# Tuning a minibinder against TrkA

The target is the Trk system potassium uptake protein TrkA from Thermodesulfobacteriota, or possibly one domain of it.

Target sequence: MKVIIAGSGKIVYYLARQFAKKRIKTLVVTPHPDEAKDLAQRIGEPVLKGDATDPRILEEAGALQADAVLALTPHDEDNLAICQIAGKMYKVPRTIALINDPENEEIFHKLNVSVAISATRILSILFEEQAGFEEIGKMISVAGGNVSVSEVILREGSPADGAAIQTIAFPEEALIGGVIRGGKVLIPKGSTELQGGDRLIVIATEASLDQVLHVLTGEGKIE

Starting minibinder, 63 residues: MKDSNPDWADAIIYLVILVTLYSSGIISEEQFEEMAEEFMEEFKDNPELQEFLKRFLKFVKKR

The binder's first helix lies across a hydrophobic target surface that includes Ile11, Leu15, Phe19, Leu70, Leu72 and Ile117. Its second helix meets target Tyr14, Arg17 and Lys22, and its third reaches target Ile125 and Leu126.

Every structure and outcome here is computed rather than measured, with each effect judged from a predicted interface. Each step mutates the incumbent, the best design so far, and a mutation is carried forward only where stated.

## Step 1: L21D

Problem: Binder Leu21, in the first helix, rests against target Phe19 and Leu70. What does aspartate do here?

Solution: Predicted affinity falls sharply, and the binder can no longer be placed reliably. The likely cause is the cost of burying a carboxylate among nonpolar side chains.

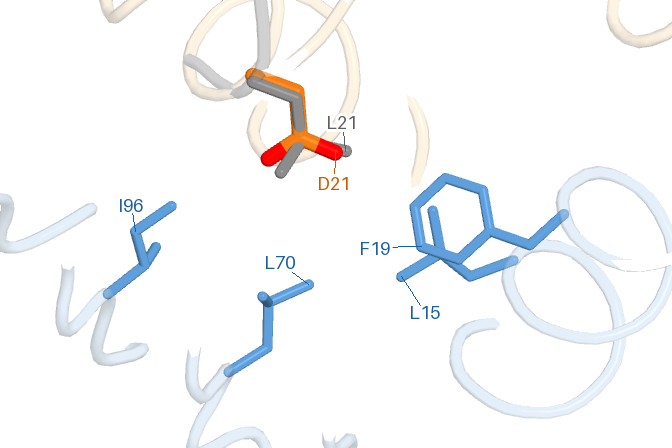
L21D laid onto the incumbent's pose, with the old side chain in gray, the new in orange, and target Leu15, Phe19, Leu70 and Ile96 in blue. In every panel, a dashed line is a polar contact in that particular model; the text follows the consensus of the predictions, so the two can differ.

## Step 2: I17Y

Problem: One helical turn away, binder Ile17 touches target Leu15, Leu72 and Ile117. How does tyrosine compare?

Solution: It underperforms in silico, and the pose becomes uncertain. A large ring with a polar tip probably fits poorly in this aliphatic hollow.

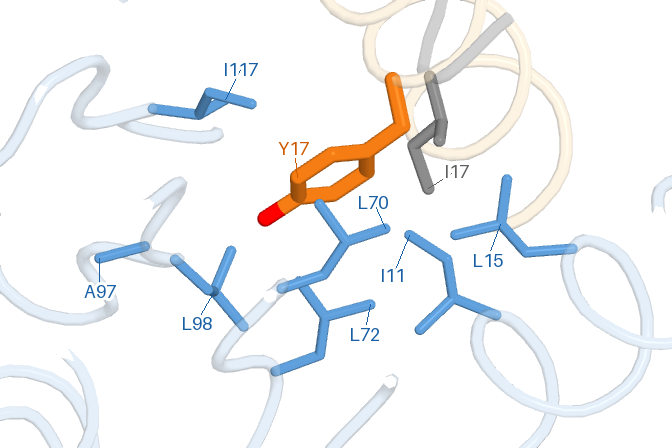
I17Y among target residues including Leu15, Leu72 and Ile117.

## Step 3: L21W

Problem: Binder Leu21, against target Phe19 and Leu70, now becomes tryptophan. What follows?

Solution: The mutation is expected to reduce affinity, and no dependable pose emerges. Since both aspartate and tryptophan lose to leucine, the position seems to need moderate size as well as nonpolar character.

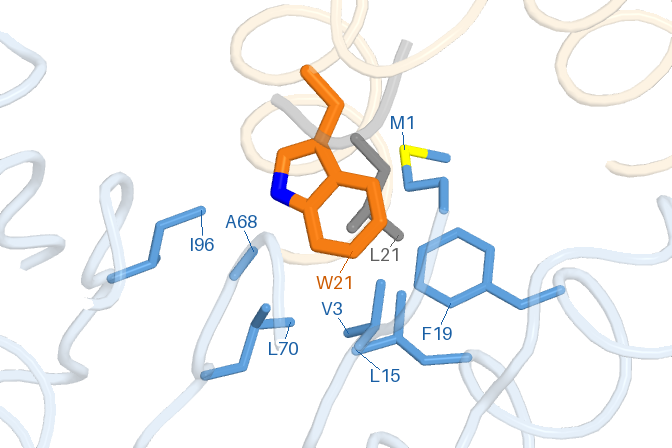
L21W with target residues including Phe19, Ala68, Leu70 and Ile96.

## Step 4: E48Q

Problem: Binder Glu48, in the third helix, has no consistent target partner. What happens when glutamine removes its charge?

Solution: Computed binding stays about level. The pose moves, but Gln48 finds no lasting contact either, suggesting that the charge contributes little.

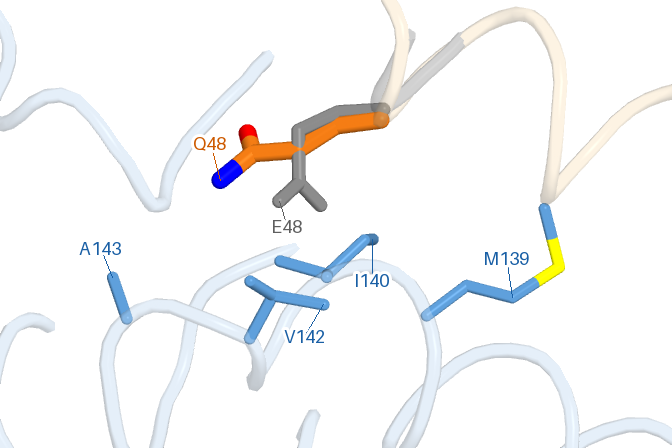
E48Q with target Met139, Ile140, Val142 and Ala143, the old binder laid onto the new pose.

## Step 5: E51D

Problem: Binder Glu51, on the same helix, also lacks a stable contact. Does shortening it to aspartate matter?

Solution: Predicted affinity is essentially unchanged. Although the binder repositions, the shorter acid still has no regular partner, which probably explains the indifference.

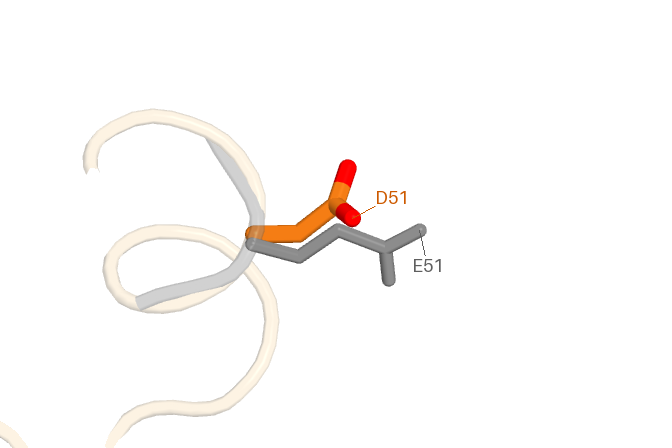
E51D, the old binder laid onto the new pose, with no target residue near enough to draw.

## Step 6: E48R

Problem: What if the unpartnered binder Glu48 reverses its charge, becoming arginine?

Solution: The mutation is computed to be roughly neutral. The pose changes again, yet even this long side chain gains no firm hold on the target.

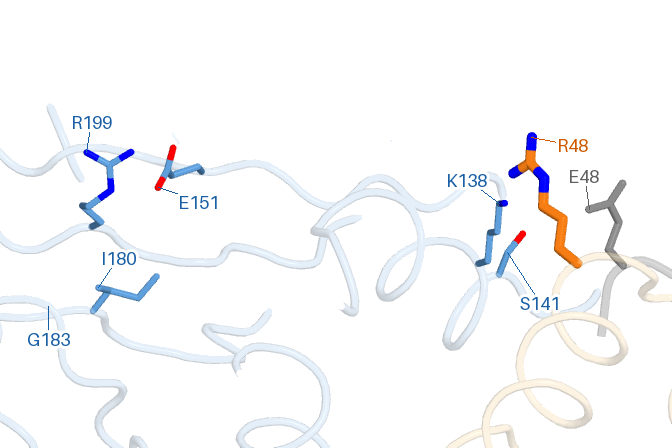
E48R with target residues including Lys138, Glu151 and Arg199.

## Step 7: E51Q

Problem: Binder Glu51, with no regular target contact, becomes glutamine, similar in length but uncharged. What is the effect?

Solution: The variant performs much like the incumbent in silico, and Gln51 stays unengaged. Elsewhere, binder Ile12 picks up target Ile122 and binder Glu38 meets target Gln18, while binder Thr20 leaves target Ile117, with no evident net effect.

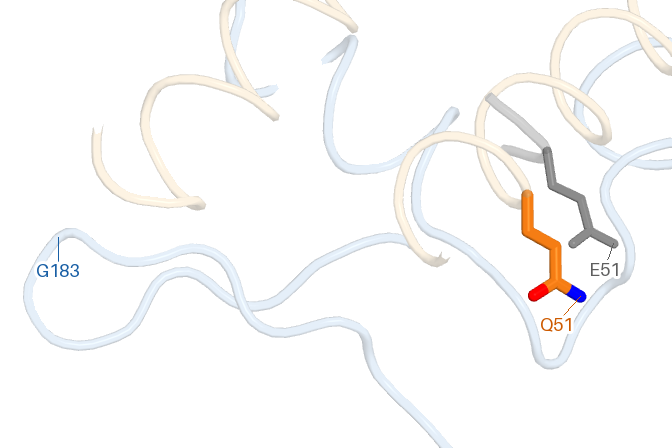
E51Q with target Gly183.

## Step 8: W8L

Problem: Binder Trp8, near the start of the first helix, makes no persistent target contact. How does leucine fare?

Solution: Predicted affinity rises greatly, and W8L joins the incumbent. Leu8 has no persistent contact either, but binder Ile13 gains target Leu98, binder Glu38 gains target Gln18, and binder Thr20 loses target Ile117. These changes do not clearly explain so large an effect. Perhaps the smaller side chain lets the helix settle more comfortably.

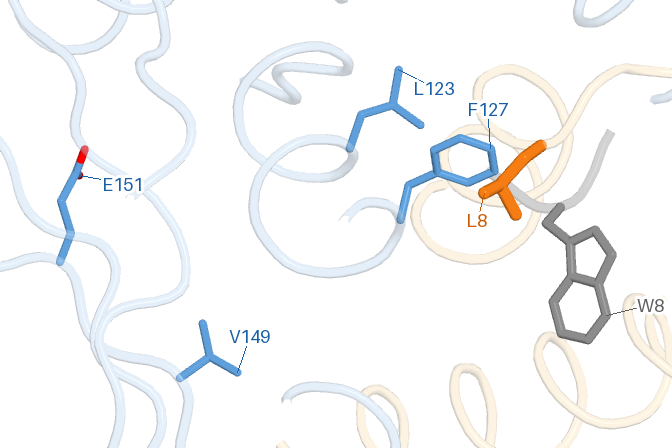
W8L with target Leu123, Phe127, Val149 and Glu151.

## Step 9: P6W

Problem: In the incumbent, binder Pro6 lies against target Tyr14 from the loop before the first helix. What does tryptophan do in its place?

Solution: Computed binding goes up substantially, and P6W is carried forward. Trp6 keeps target Tyr14 and also covers target Lys10 and Ile11, so its broad ring plausibly buries more nonpolar surface.

The pose adjusts too. Binder Thr20 regains target Ile117, and binder Glu38 trades target Gln18 for a backbone hydrogen bond with target Tyr14. Binder Ile13 and Ile17 release target Leu98 and Leu15, respectively.

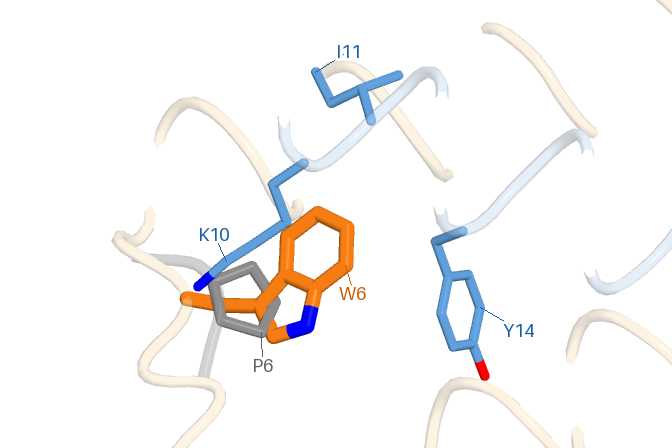
P6W with target Lys10, Ile11 and Tyr14, the old binder laid onto the new pose.

## Step 10: I26V

Problem: Binder Ile26, in the loop after the first helix, contacts target Met1, Ala68, Arg94 and Ile96. What comes of trimming it to valine?

Solution: Predicted affinity hardly moves. Val26 only grazes target Met1, Val3, Ala68 and Arg94, and the first helix sheds contacts with target Val115, Ile117 and Ala119. The looser packing does not explain the tie, though this loop evidently tolerates a smaller branched residue.

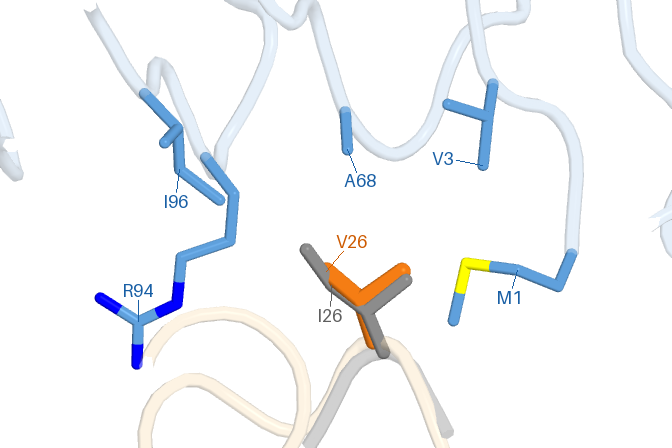
I26V with target Met1, Val3, Ala68, Arg94 and Ile96.

## Step 11: E48D

Problem: Binder Glu48 now brushes target Met139. What does the shorter aspartate change?

Solution: Computed binding is about the same. The glancing contact disappears, so it probably adds little, consistent with the tolerance for glutamine and arginine here.

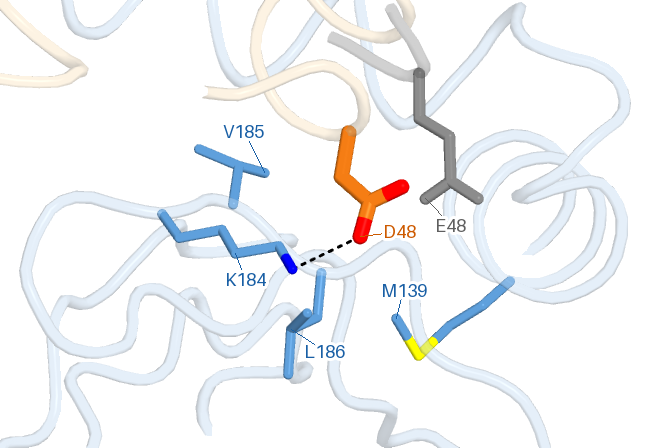
E48D with target Met139, Lys184, Val185 and Leu186.

## Step 12: Y14G

Problem: The binder's own Tyr14, in the first helix, sits against target Tyr14 and Leu15. What happens with glycine?

Solution: The mutation is computed to be strongly unfavorable. Gly14 merely skims target Ile11, and the binder shifts. Binder Ile13 and Ile17 recover target Leu98 and Leu15, and the backbone hydrogen bond with target Tyr14 passes from binder Glu38 to Met35. This apparently cannot replace the ring's packing, and glycine may also weaken the helix.

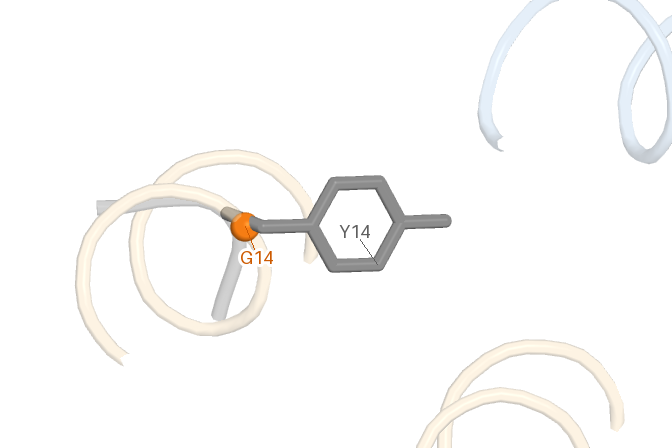
Y14G, the old binder laid onto the new pose, with no target residue within drawing range.

## Step 13: L8D

Problem: Binder Leu8 lightly touches target Ile140 in the incumbent. How does aspartate compare?

Solution: It underperforms in silico by a wide margin. Asp8 just reaches target Val185. Binder Ile17 regains target Leu15, but salt bridges break between binder Glu42 and target Arg17, and between binder Arg63 and target Glu129. Being smaller than tryptophan is therefore not enough: the largely hydrophobic surroundings probably favor a medium, nonpolar side chain.

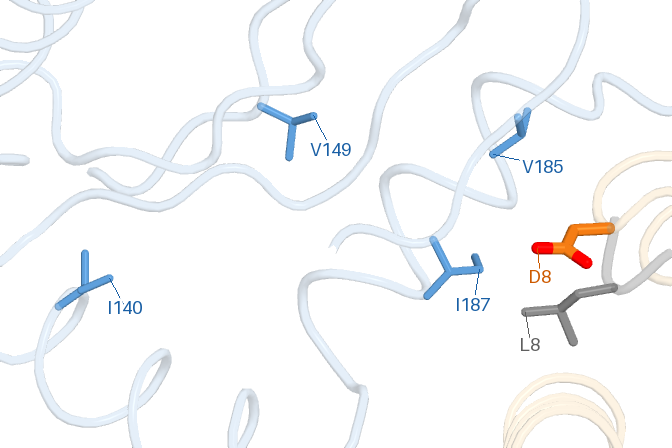
L8D with target Ile140, Val149, Val185 and Ile187.

## Step 14: D3P

Problem: Binder Asp3, in the N-terminal loop, has no lasting target contact. What does proline bring?

Solution: D3P is expected to enhance affinity and enters the incumbent. Pro3 rests on target Tyr14, while binder Asp10 now lies against target Lys10 and forms a salt bridge with it. In exchange, binder Asn5 and Glu38 lose their backbone hydrogen bonds with target Lys10 and Tyr14, and binder Glu42 eases away from that tyrosine. Proline may help both by stiffening the loop and by offering its ring to an aromatic partner.

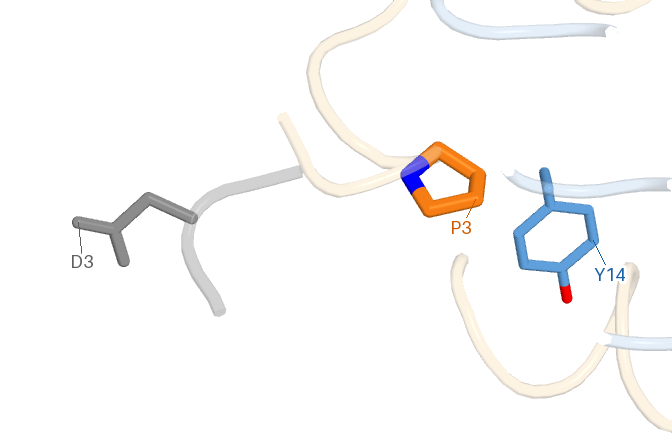
D3P with target Tyr14, the old binder laid onto the new pose.

## Step 15: S4D

Problem: Next door, binder Ser4 has no regular partner on the target. What is the result of aspartate?

Solution: Computed binding goes down. Asp4 finds no partner either, but binder Asp10 loses its packing and salt bridge with target Lys10. Binder Ile26 also leaves target Ile96, while binder Glu42 returns to target Tyr14. The harm looks indirect, perhaps because extra negative charge disturbs an already acidic segment.

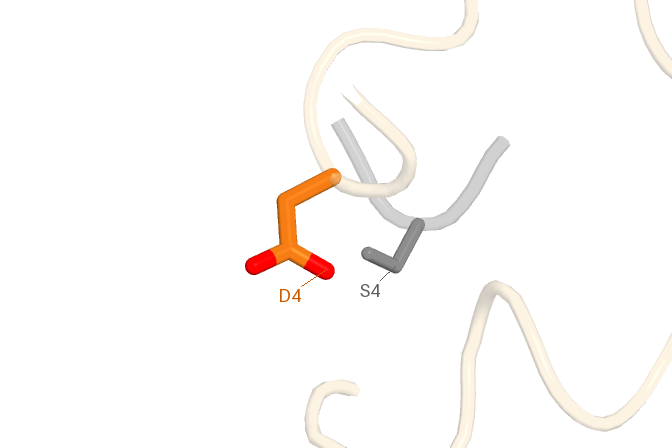
S4D, with no target residue close enough to show.

## Step 16: E42K

Problem: Binder Glu42, in the second helix, only grazes target Tyr14 at this point. What does switching to lysine do?

Solution: Predicted affinity falls. Lys42 settles on target Tyr14, and binder Pro3 comes off it. Binder Asp10 stops packing against target Lys10, and binder Ile26 swaps target Ile96 for Met1. Hydrogen bonds gained from binder Asn5 to target Lys10 and binder Glu38 to target Gln18 do not compensate. Lysine may compete with binder Pro3 for the tyrosine, or be repelled by target Arg17.

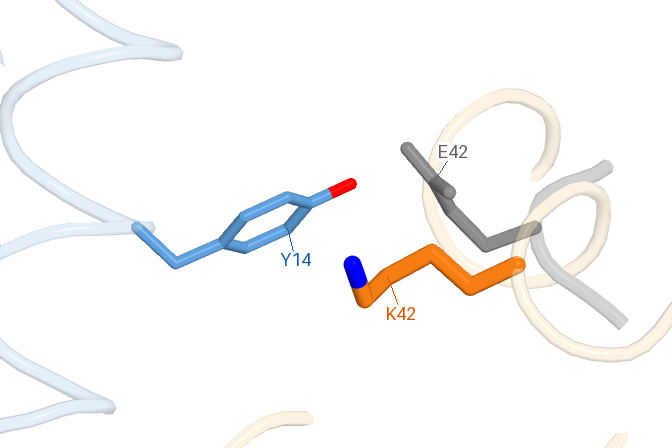
E42K with target Tyr14.

## The final design

The best design combines W8L, P6W and D3P. It far outperforms the start in silico, and its interface is predicted with confidence.

Final sequence: MKPSNWDLADAIIYLVILVTLYSSGIISEEQFEEMAEEFMEEFKDNPELQEFLKRFLKFVKKR

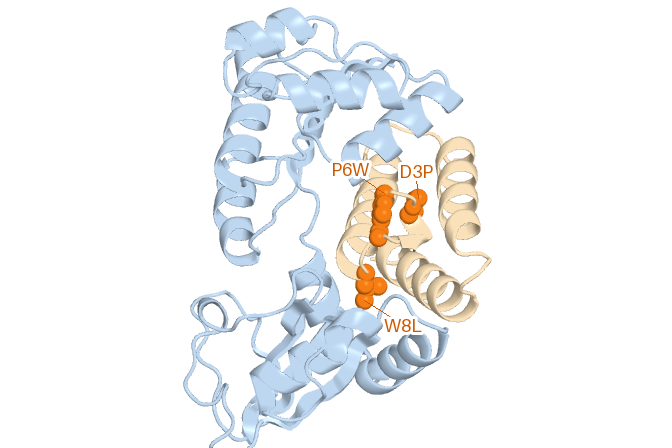
The final complex, with the target pale blue, the binder pale orange and the side chains that differ from the start as orange spheres.

## What this target wants

The predictions favor a closely fitted, hydrophobic first helix. Among the residues tried, they prefer binder Ile17 against target Leu72, binder Leu21 against target Phe19 and Leu70, and binder Tyr14 against target Tyr14 and Leu15. Binder position 8 does best as leucine, which contacts target Val147 in the final model.

Ahead of that helix, they favor rings at binder positions 3 and 6: proline on target Tyr14, and tryptophan across target Lys10, Ile11 and Tyr14. Modelled salt bridges join binder Asp10 to target Lys10, binder Glu34 and Glu38 to target Lys22, and binder Arg63 to target Glu129, although no step tests them directly.

Binder positions 48 and 51 tolerate every substitution tried, and position 26 accepts valine. The predictions argue against aspartate at binder positions 4, 8 and 21, bulky aromatics at 17 and 21, glycine at 14, and lysine at 42.